# Edits to a minibinder against a Holliday junction resolvase

The target was a Holliday junction resolvase from Branchiibius, possibly a single domain of it.

Target sequence: MVELAFRAIGHPRPQGSKRHVGKGILVESSDVKTWRSTVVDAAVEALAGAEPFTGAVIVTARFSFCRPKSHYGTGRNQNRLRPSAPDYCTSRALGDADKLGRAVLDALTAARVYIDDSQVVRIIADKGWCDRSVREGASITVTPLEAADQRNIPIQVDGAA

Starting minibinder: MEEITLDASKMTVEEVLELLEKYGAVILVAPDGSTMTLRRKGDLIYEAVEKPDGSSTSRLVNPEKDMKLLERVLERFLEKARKLAQ

Backbone model:
Amino acid sequence: MVELAFRAIGHPRPQGSKRHVGKGILVESSDVKTWRSTVVDAAVEALAGAEPFTGAVIVTARFSFCRPKSHYGTGRNQNRLRPSAPDYCTSRALGDADKLGRAVLDALTAARVYIDDSQVVRIIADKGWCDRSVREGASITVTPLEAADQRNIPIQVDGAA
Amino acid sequence: MEEITLDASKMTVEEVLELLEKYGAVILVAPDGSTMTLRRKGDLIYEAVEKPDGSSTSRLVNPEKDMKLLERVLERFLEKARKLAQ
């Protein structure tokens, strides 16, 4: 298999989300557990009984968030973006791109898309807004790498014009 | 390269694969609005399933190595479409 891709539907949650259960005790949020399980189920379905990738892979995860109502006007303007609405998903509530990616990598390991996340030599984690008519989710692609043309990473020295 | 759209509930795996070879791209539509697209890309086959809830899967497969996987996924989609049509 040369490439595997799938779209999981749900509100993406970052790894490491916690909630208080009293007396200063923190546990993993049920929301992140639910999201991770959704990604696992989607990945298992997408794999369809194929063997795990055993070599180096690139993982791309593109997260889609619906804009909150506060990004839009009121009344007659409820479907128009405010000029102050952000272009990028920078709210702390949406989570850090690396932690969103971490949750996906853990789900892919649990689904046995690959054996171990050390096989991931590149991760691309991208956050974006989606139209309210589209369901939130993550579009995930796993691409195995072929043999490298150059076995060592070249070191470039800046300063030449 | 042309493409052809088919009622998944009326197709067999063999018929779909013959039409894929002839037309290069096949779109199967199930009664629930789910679709399966098969498309030749050089020596490879692109296979995608899209569901009404917005979820999807796709893969790029080498038919010399992965034909059993492609046939299994195609058969499951056609069987689901036939059950939905009853």

All structures and binding changes were computed predictions, not measurements.

## Trial 1: L70F

L70F replaced binder Leu70, a helix 2 residue with no steady target contact. The prediction was weakened binding relative to the starting design, which remained the current lead. Phe70 made no steady contact either, so the interface did not explain the loss.

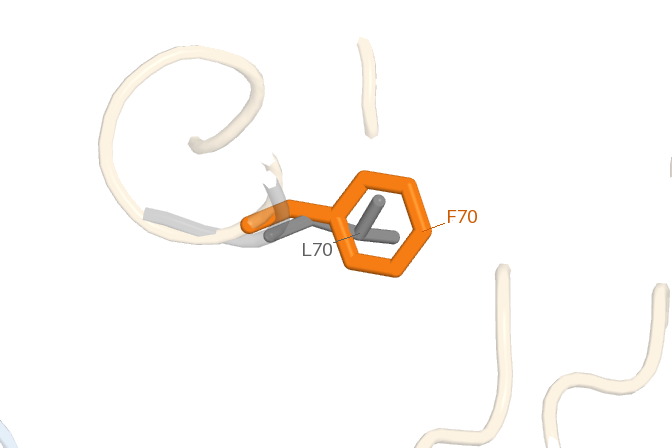
L70F, with no target residue near enough to draw; close-ups show the old side chain in gray, the new in orange and target residues in blue. These views use one predicted model apiece and draw its polar contacts as dashes; the text counts only contacts that most of the models share.

## Trial 2: S58Y + D66F

Binder Ser58, on strand 5, hydrogen-bonded backbone to backbone with target Ala5, and binder Asp66, in a loop, bonded to the backbone of target Met1. Computed binding for S58Y + D66F was much weaker, with no reliable placement on the target. Phenylalanine cannot supply aspartate's side-chain hydrogen bond, and tyrosine may have crowded the paired strands, but the effects could not be separated.

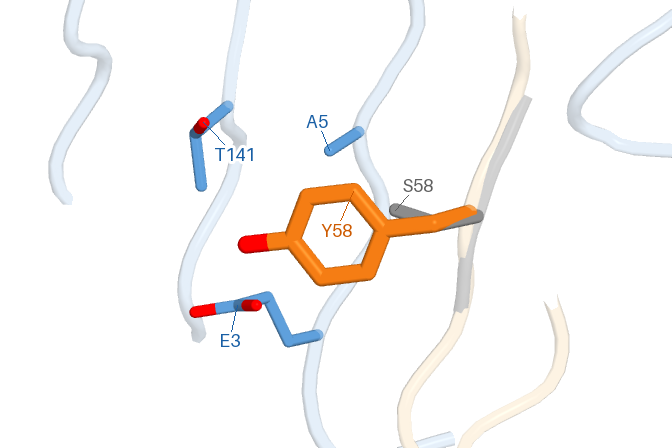
S58Y, overlaid on the earlier design's pose, near target Glu3, Ala5 and Thr141.

## Trial 3: S56W

Binder Ser56, on strand 5, shared a backbone hydrogen bond with target Arg7. If tested, S56W was expected to come out ahead, and it became the current lead. Trp56 kept that bond and lay against target Ala5, Phe6, Arg7 and Ser139. Its broad indole ring probably covered strand surface that serine was too small to reach.

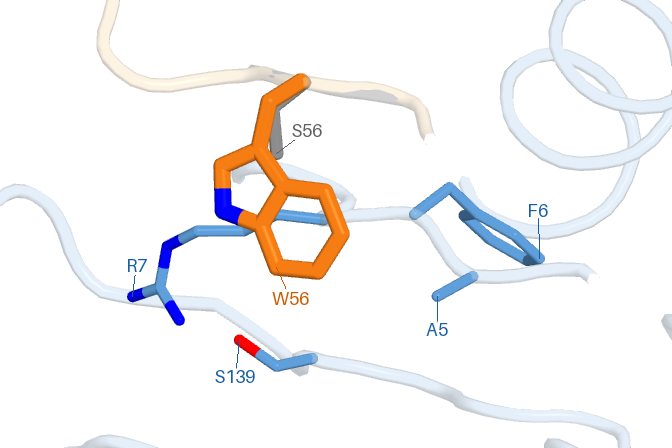
S56W with target Ala5, Phe6, Arg7 and Ser139.

## Trial 4: L44V + L69Y

Binder Leu44, on strand 4, rested against target Val2, and binder Leu69, on helix 2, against target Ala48 and Ala50. The bottom line on L44V + L69Y was far poorer predicted binding. Val44 only grazed target Val2 and Asn152. Tyr69 kept both alanine contacts and bonded to the backbone of target Leu47, but binder Arg72 lost its bond to target Ala48. Valine's shorter reach or tyrosine's bulk could have been responsible.

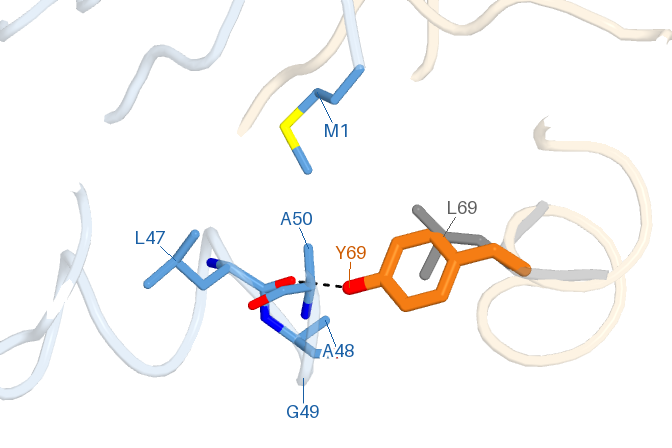
L69Y, with the old binder overlaid on the new pose, near target Met1 and Leu47 to Ala50.

## Trial 5: S58K

S58K lengthened binder residue 58, which paired with the backbone of target Ala5. Predicted binding was essentially unchanged, and the current lead stood. Lys58 kept the pairing, although binder Thr57 lost contact with target Phe6. A main-chain bond needs no particular side chain, which probably explained the tolerance.

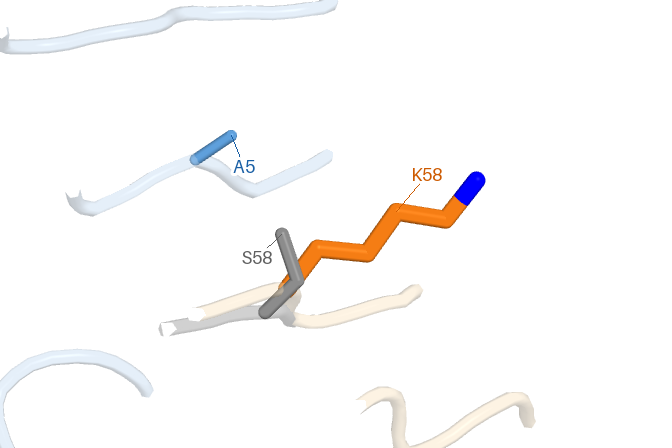
S58K beside target Ala5.

## Trial 6: R59K + L69A + R72K

Binder Arg59, on strand 5, touched target Met1 and Leu4 and bonded to the backbone of target Ala46. On binder helix 2, Leu69 contacted target Ala48 and Ala50, and Arg72 bonded to the Ala48 backbone. The computation gave R59K + L69A + R72K far weaker binding and no dependable pose. Alanine removed nonpolar surface, and lysine has less reach and hydrogen-bonding capacity than arginine, so several attachments may have loosened together.

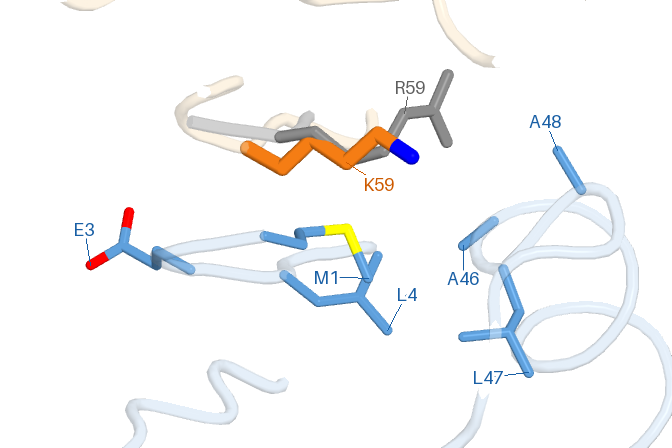
R59K, overlaid on the earlier design's pose, near target Met1, Glu3, Leu4 and Ala46 to Ala48.

## Trial 7: L44K + R59L + M67R

Binder Leu44 touched target Val2, binder Arg59 engaged target Met1, Leu4 and Ala46, and binder Met67, on helix 2, had no steady partner. L44K + R59L + M67R was predicted to outperform the current lead, and replaced it.

Lys44 still met target Val2, and Arg67 stayed unpartnered. Leu59 gave up the Ala46 bond but kept the Met1 and Leu4 contacts. Elsewhere, binder Leu60 gained packing against target Glu3, and binder Arg72 and Arg76 gained bonds to the backbones of target Gly49 and Glu45, respectively, while binder Thr57 lost target Phe6. Leucine plausibly suited its nonpolar neighbors and let helix 2 settle closer, but no edit was isolated.

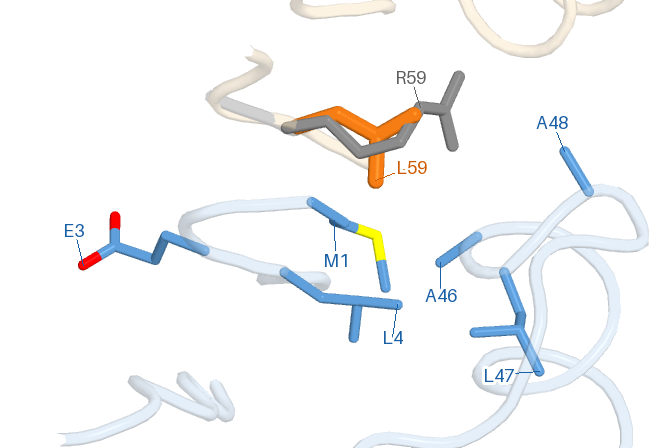
R59L near target Met1, Glu3, Leu4 and Ala46 to Ala48.

## Trial 8: W56F

Binder Trp56 lay across target Ala5, Phe6 and Arg7. For W56F, the upshot was much poorer modelled binding. Phe56 retained the Phe6 and Arg7 contacts and the backbone bond, but no longer reached Ala5. Aromatic character alone was apparently insufficient, and tryptophan's larger surface seemed to matter.

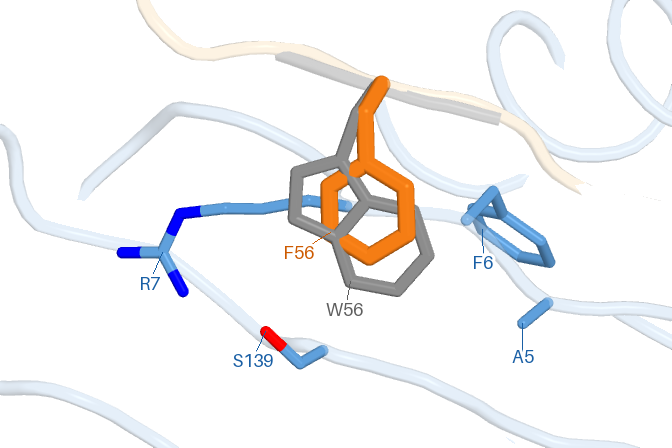
W56F with target Ala5, Phe6, Arg7 and Ser139.

## Trial 9: R40K

Binder Arg40, on strand 3, had no steady contact with the target. R40K left predicted binding about the same and was not carried forward. Lys40 likewise had no partner, as would fit a charge-preserving swap away from the interface.

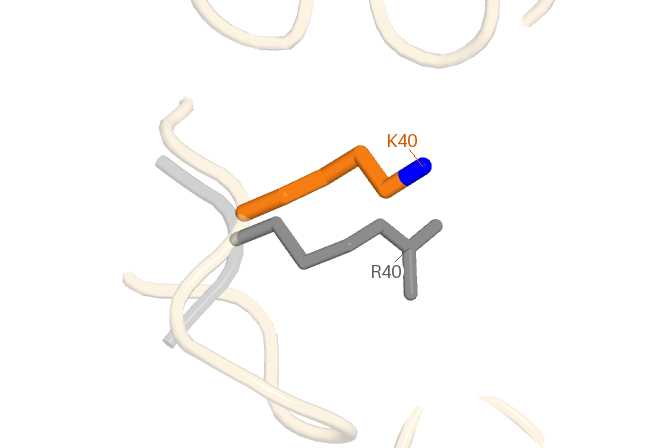
R40K, with no target residue near enough to draw.

## Trial 10: D53N + V61A + R76S

Binder Asp53, in a loop, brushed target Ile9 and Arg135, and binder Val61, on strand 5, brushed target Val2. Binder Arg76, on helix 2, bonded to the backbone of target Glu45. Binding computed for D53N + V61A + R76S was far weaker, and the binder could not be placed reliably. Serine was probably too short to replace the arginine bond, though the other edits may have contributed.

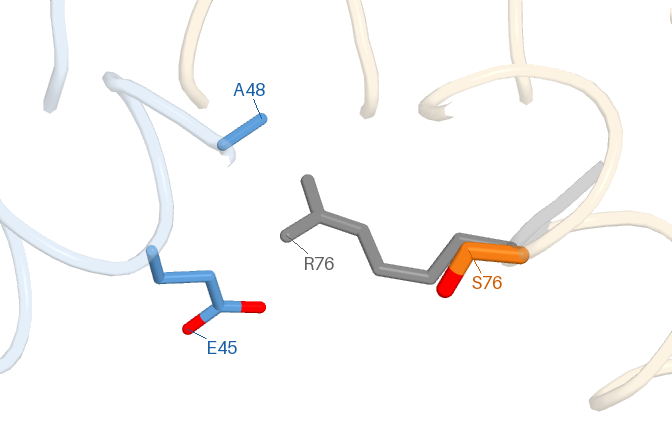
R76S, overlaid on the earlier design's pose, near target Glu45 and Ala48.

## Trial 11: D66F + L69S

Binder Asp66 bonded to the backbone of target Met1, while binder Leu69 rested against target Met1, Ala48 and Ala50. In a test, D66F + L69S would be expected to fall far behind the current lead. No trustworthy pose emerged. Removing a hydrogen-bonding group and a nonpolar contact together may have undone the grip around the target's N-terminus.

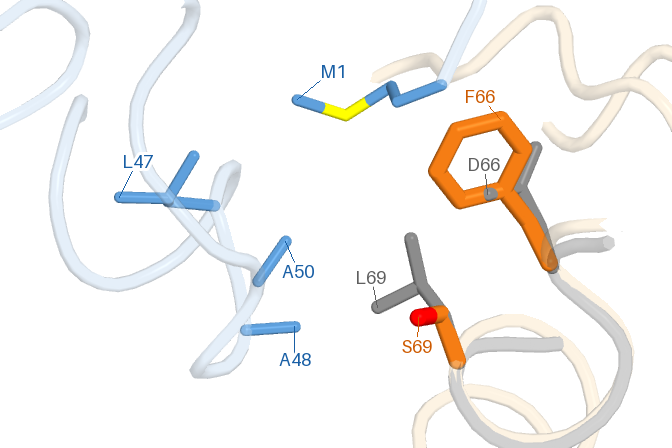
L69S and D66F, overlaid on the earlier design's pose, near target Met1, Leu47, Ala48 and Ala50.

## Trial 12: V61L + L74V

Binder Val61 lightly touched target Val2, and binder Leu74, on helix 2, had no steady target contact. The net prediction for V61L + L74V was improved binding, making it the current lead. Leu61 only skimmed target Met1 and Val2, Val74 remained unpartnered, and binder Leu69 lost target Ala48. These contacts did not account for the gain.

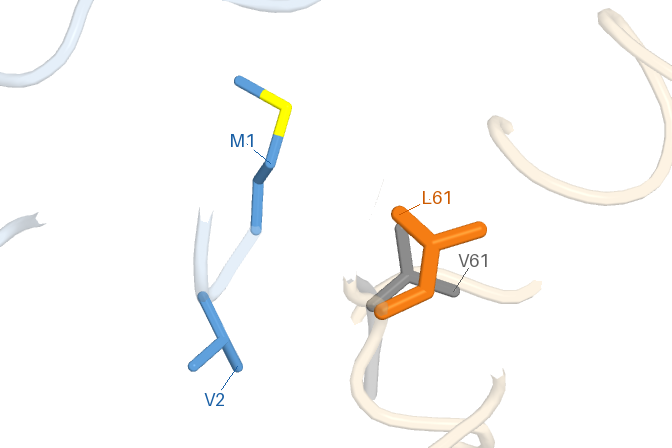
V61L beside target Met1 and Val2.

## Trial 13: S58E + R72K + R76S

Binder Ser58 paired with target Ala5. Binder Arg72 bonded to the backbones of target Ala48 and Gly49, and binder Arg76 bonded to the backbone of target Glu45 and leaned on Ala48. Predicted binding for S58E + R72K + R76S was greatly weakened, with no settled pose. Since position 58 had tolerated lysine, losing both arginines seemed the likelier cause, although glutamate's negative charge could not be excluded.

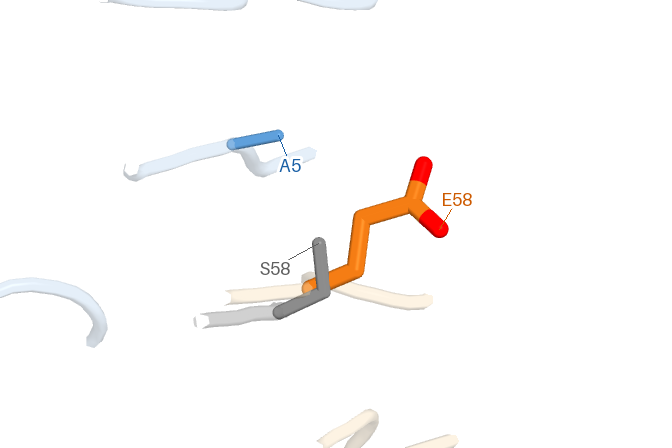
S58E, overlaid on the earlier design's pose, beside target Ala5.

## Trial 14: D53E + S58G

Binder Asp53 grazed target Ile9 and Arg135, and binder Ser58 paired with target Ala5. D53E + S58G gave weaker computed binding. Glu53 and Gly58 kept the same contacts, leaving the loss unexplained at the interface. Glycine's flexibility may have made strand 5 less stable.

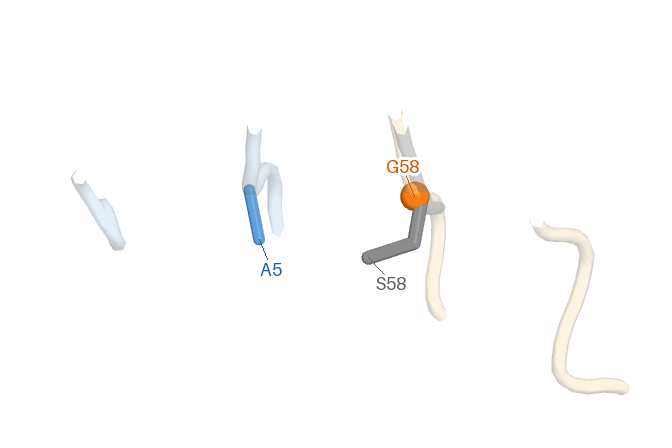
S58G beside target Ala5.

## Trial 15: K51F + L69Y

Binder Lys51, on strand 4, formed a salt bridge with target Glu45, and binder Leu69 touched target Ala50. K51F + L69Y was expected to trail the current lead by a wide margin, and its position on the target was uncertain. Phenylalanine could not maintain the charge pair, and tyrosine may have fitted poorly against the target loop, so either edit could have contributed.

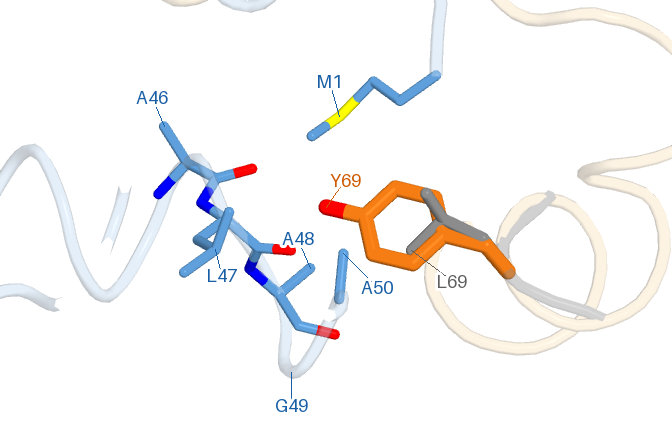
L69Y, overlaid on the earlier design's pose, near target Met1 and Ala46 to Ala50.

## Trial 16: W56S + L59R

W56S + L59R restored the starting residues at binder Trp56, which covered target Ala5 to Arg7, and binder Leu59, which contacted target Met1 and Leu4. Overall, predicted binding was far poorer. Ser56 kept only its backbone bond. Arg59 regained the bond to target Ala46 but lost Leu4, while binder Leu61 gained packing on target Met1 and binder Arg72 lost its bond to target Gly49. The reduced packing at 56 and 59 probably outweighed those gains.

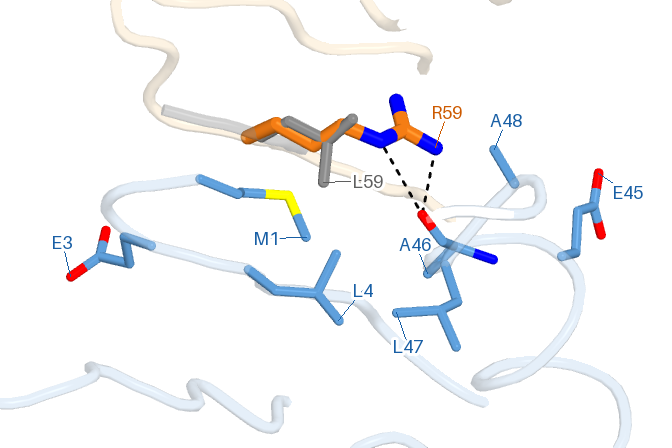
L59R near target Met1, Glu3, Leu4 and Glu45 to Ala48.

## The final design

The best design came from trial 12 and carried L44K + S56W + R59L + V61L + M67R + L74V. It was predicted to bind far better than the start, with a confidently modelled interface.

Final minibinder: MEEITLDASKMTVEEVLELLEKYGAVILVAPDGSTMTLRRKGDKIYEAVEKPDGSWTSLLLNPEKDRKLLERVVERFLEKARKLAQ

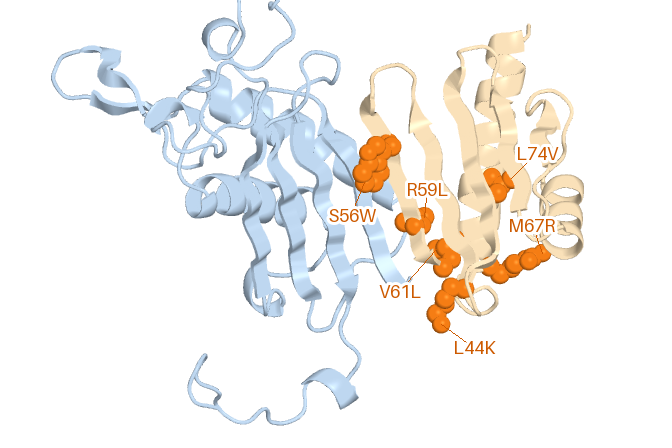
The final complex, with the target pale blue, the binder pale orange and side chains differing from the start as orange spheres.

## What the target wants from a binder

The predictions favored a binder strand paired with the target's N-terminal strand, joining the backbones of binder residues 56, 58 and 60 to target Arg7, Ala5 and Val2/Glu3, respectively. Tryptophan at 56 was the best-supported side chain, outperforming both serine and phenylalanine in single edits. Position 58 accepted serine or lysine. Nonpolar packing came from binder Leu59 against target Met1 and Leu4, and from the long side chains of binder Leu60 and Lys44 against target Val2.

Along the target's helix end and following loop, the models favored binder Lys51 for its charge pair with target Glu45, Leu69 for packing on target Ala50, and Arg72 and Arg76 for reaching the target backbone. Binder Asp66 secured the backbone of target Met1. Support for these residues, and for Leu59, came from combined edits, so their individual importance remained uncertain.

The predictions argued against shrinking binder residue 56 or putting phenylalanine at 70. More tentatively, they disfavored shortening the helix 2 arginines at 72 and 76, putting phenylalanine at 51 or 66, replacing Leu69 with a small or aromatic residue, and placing glycine at 58.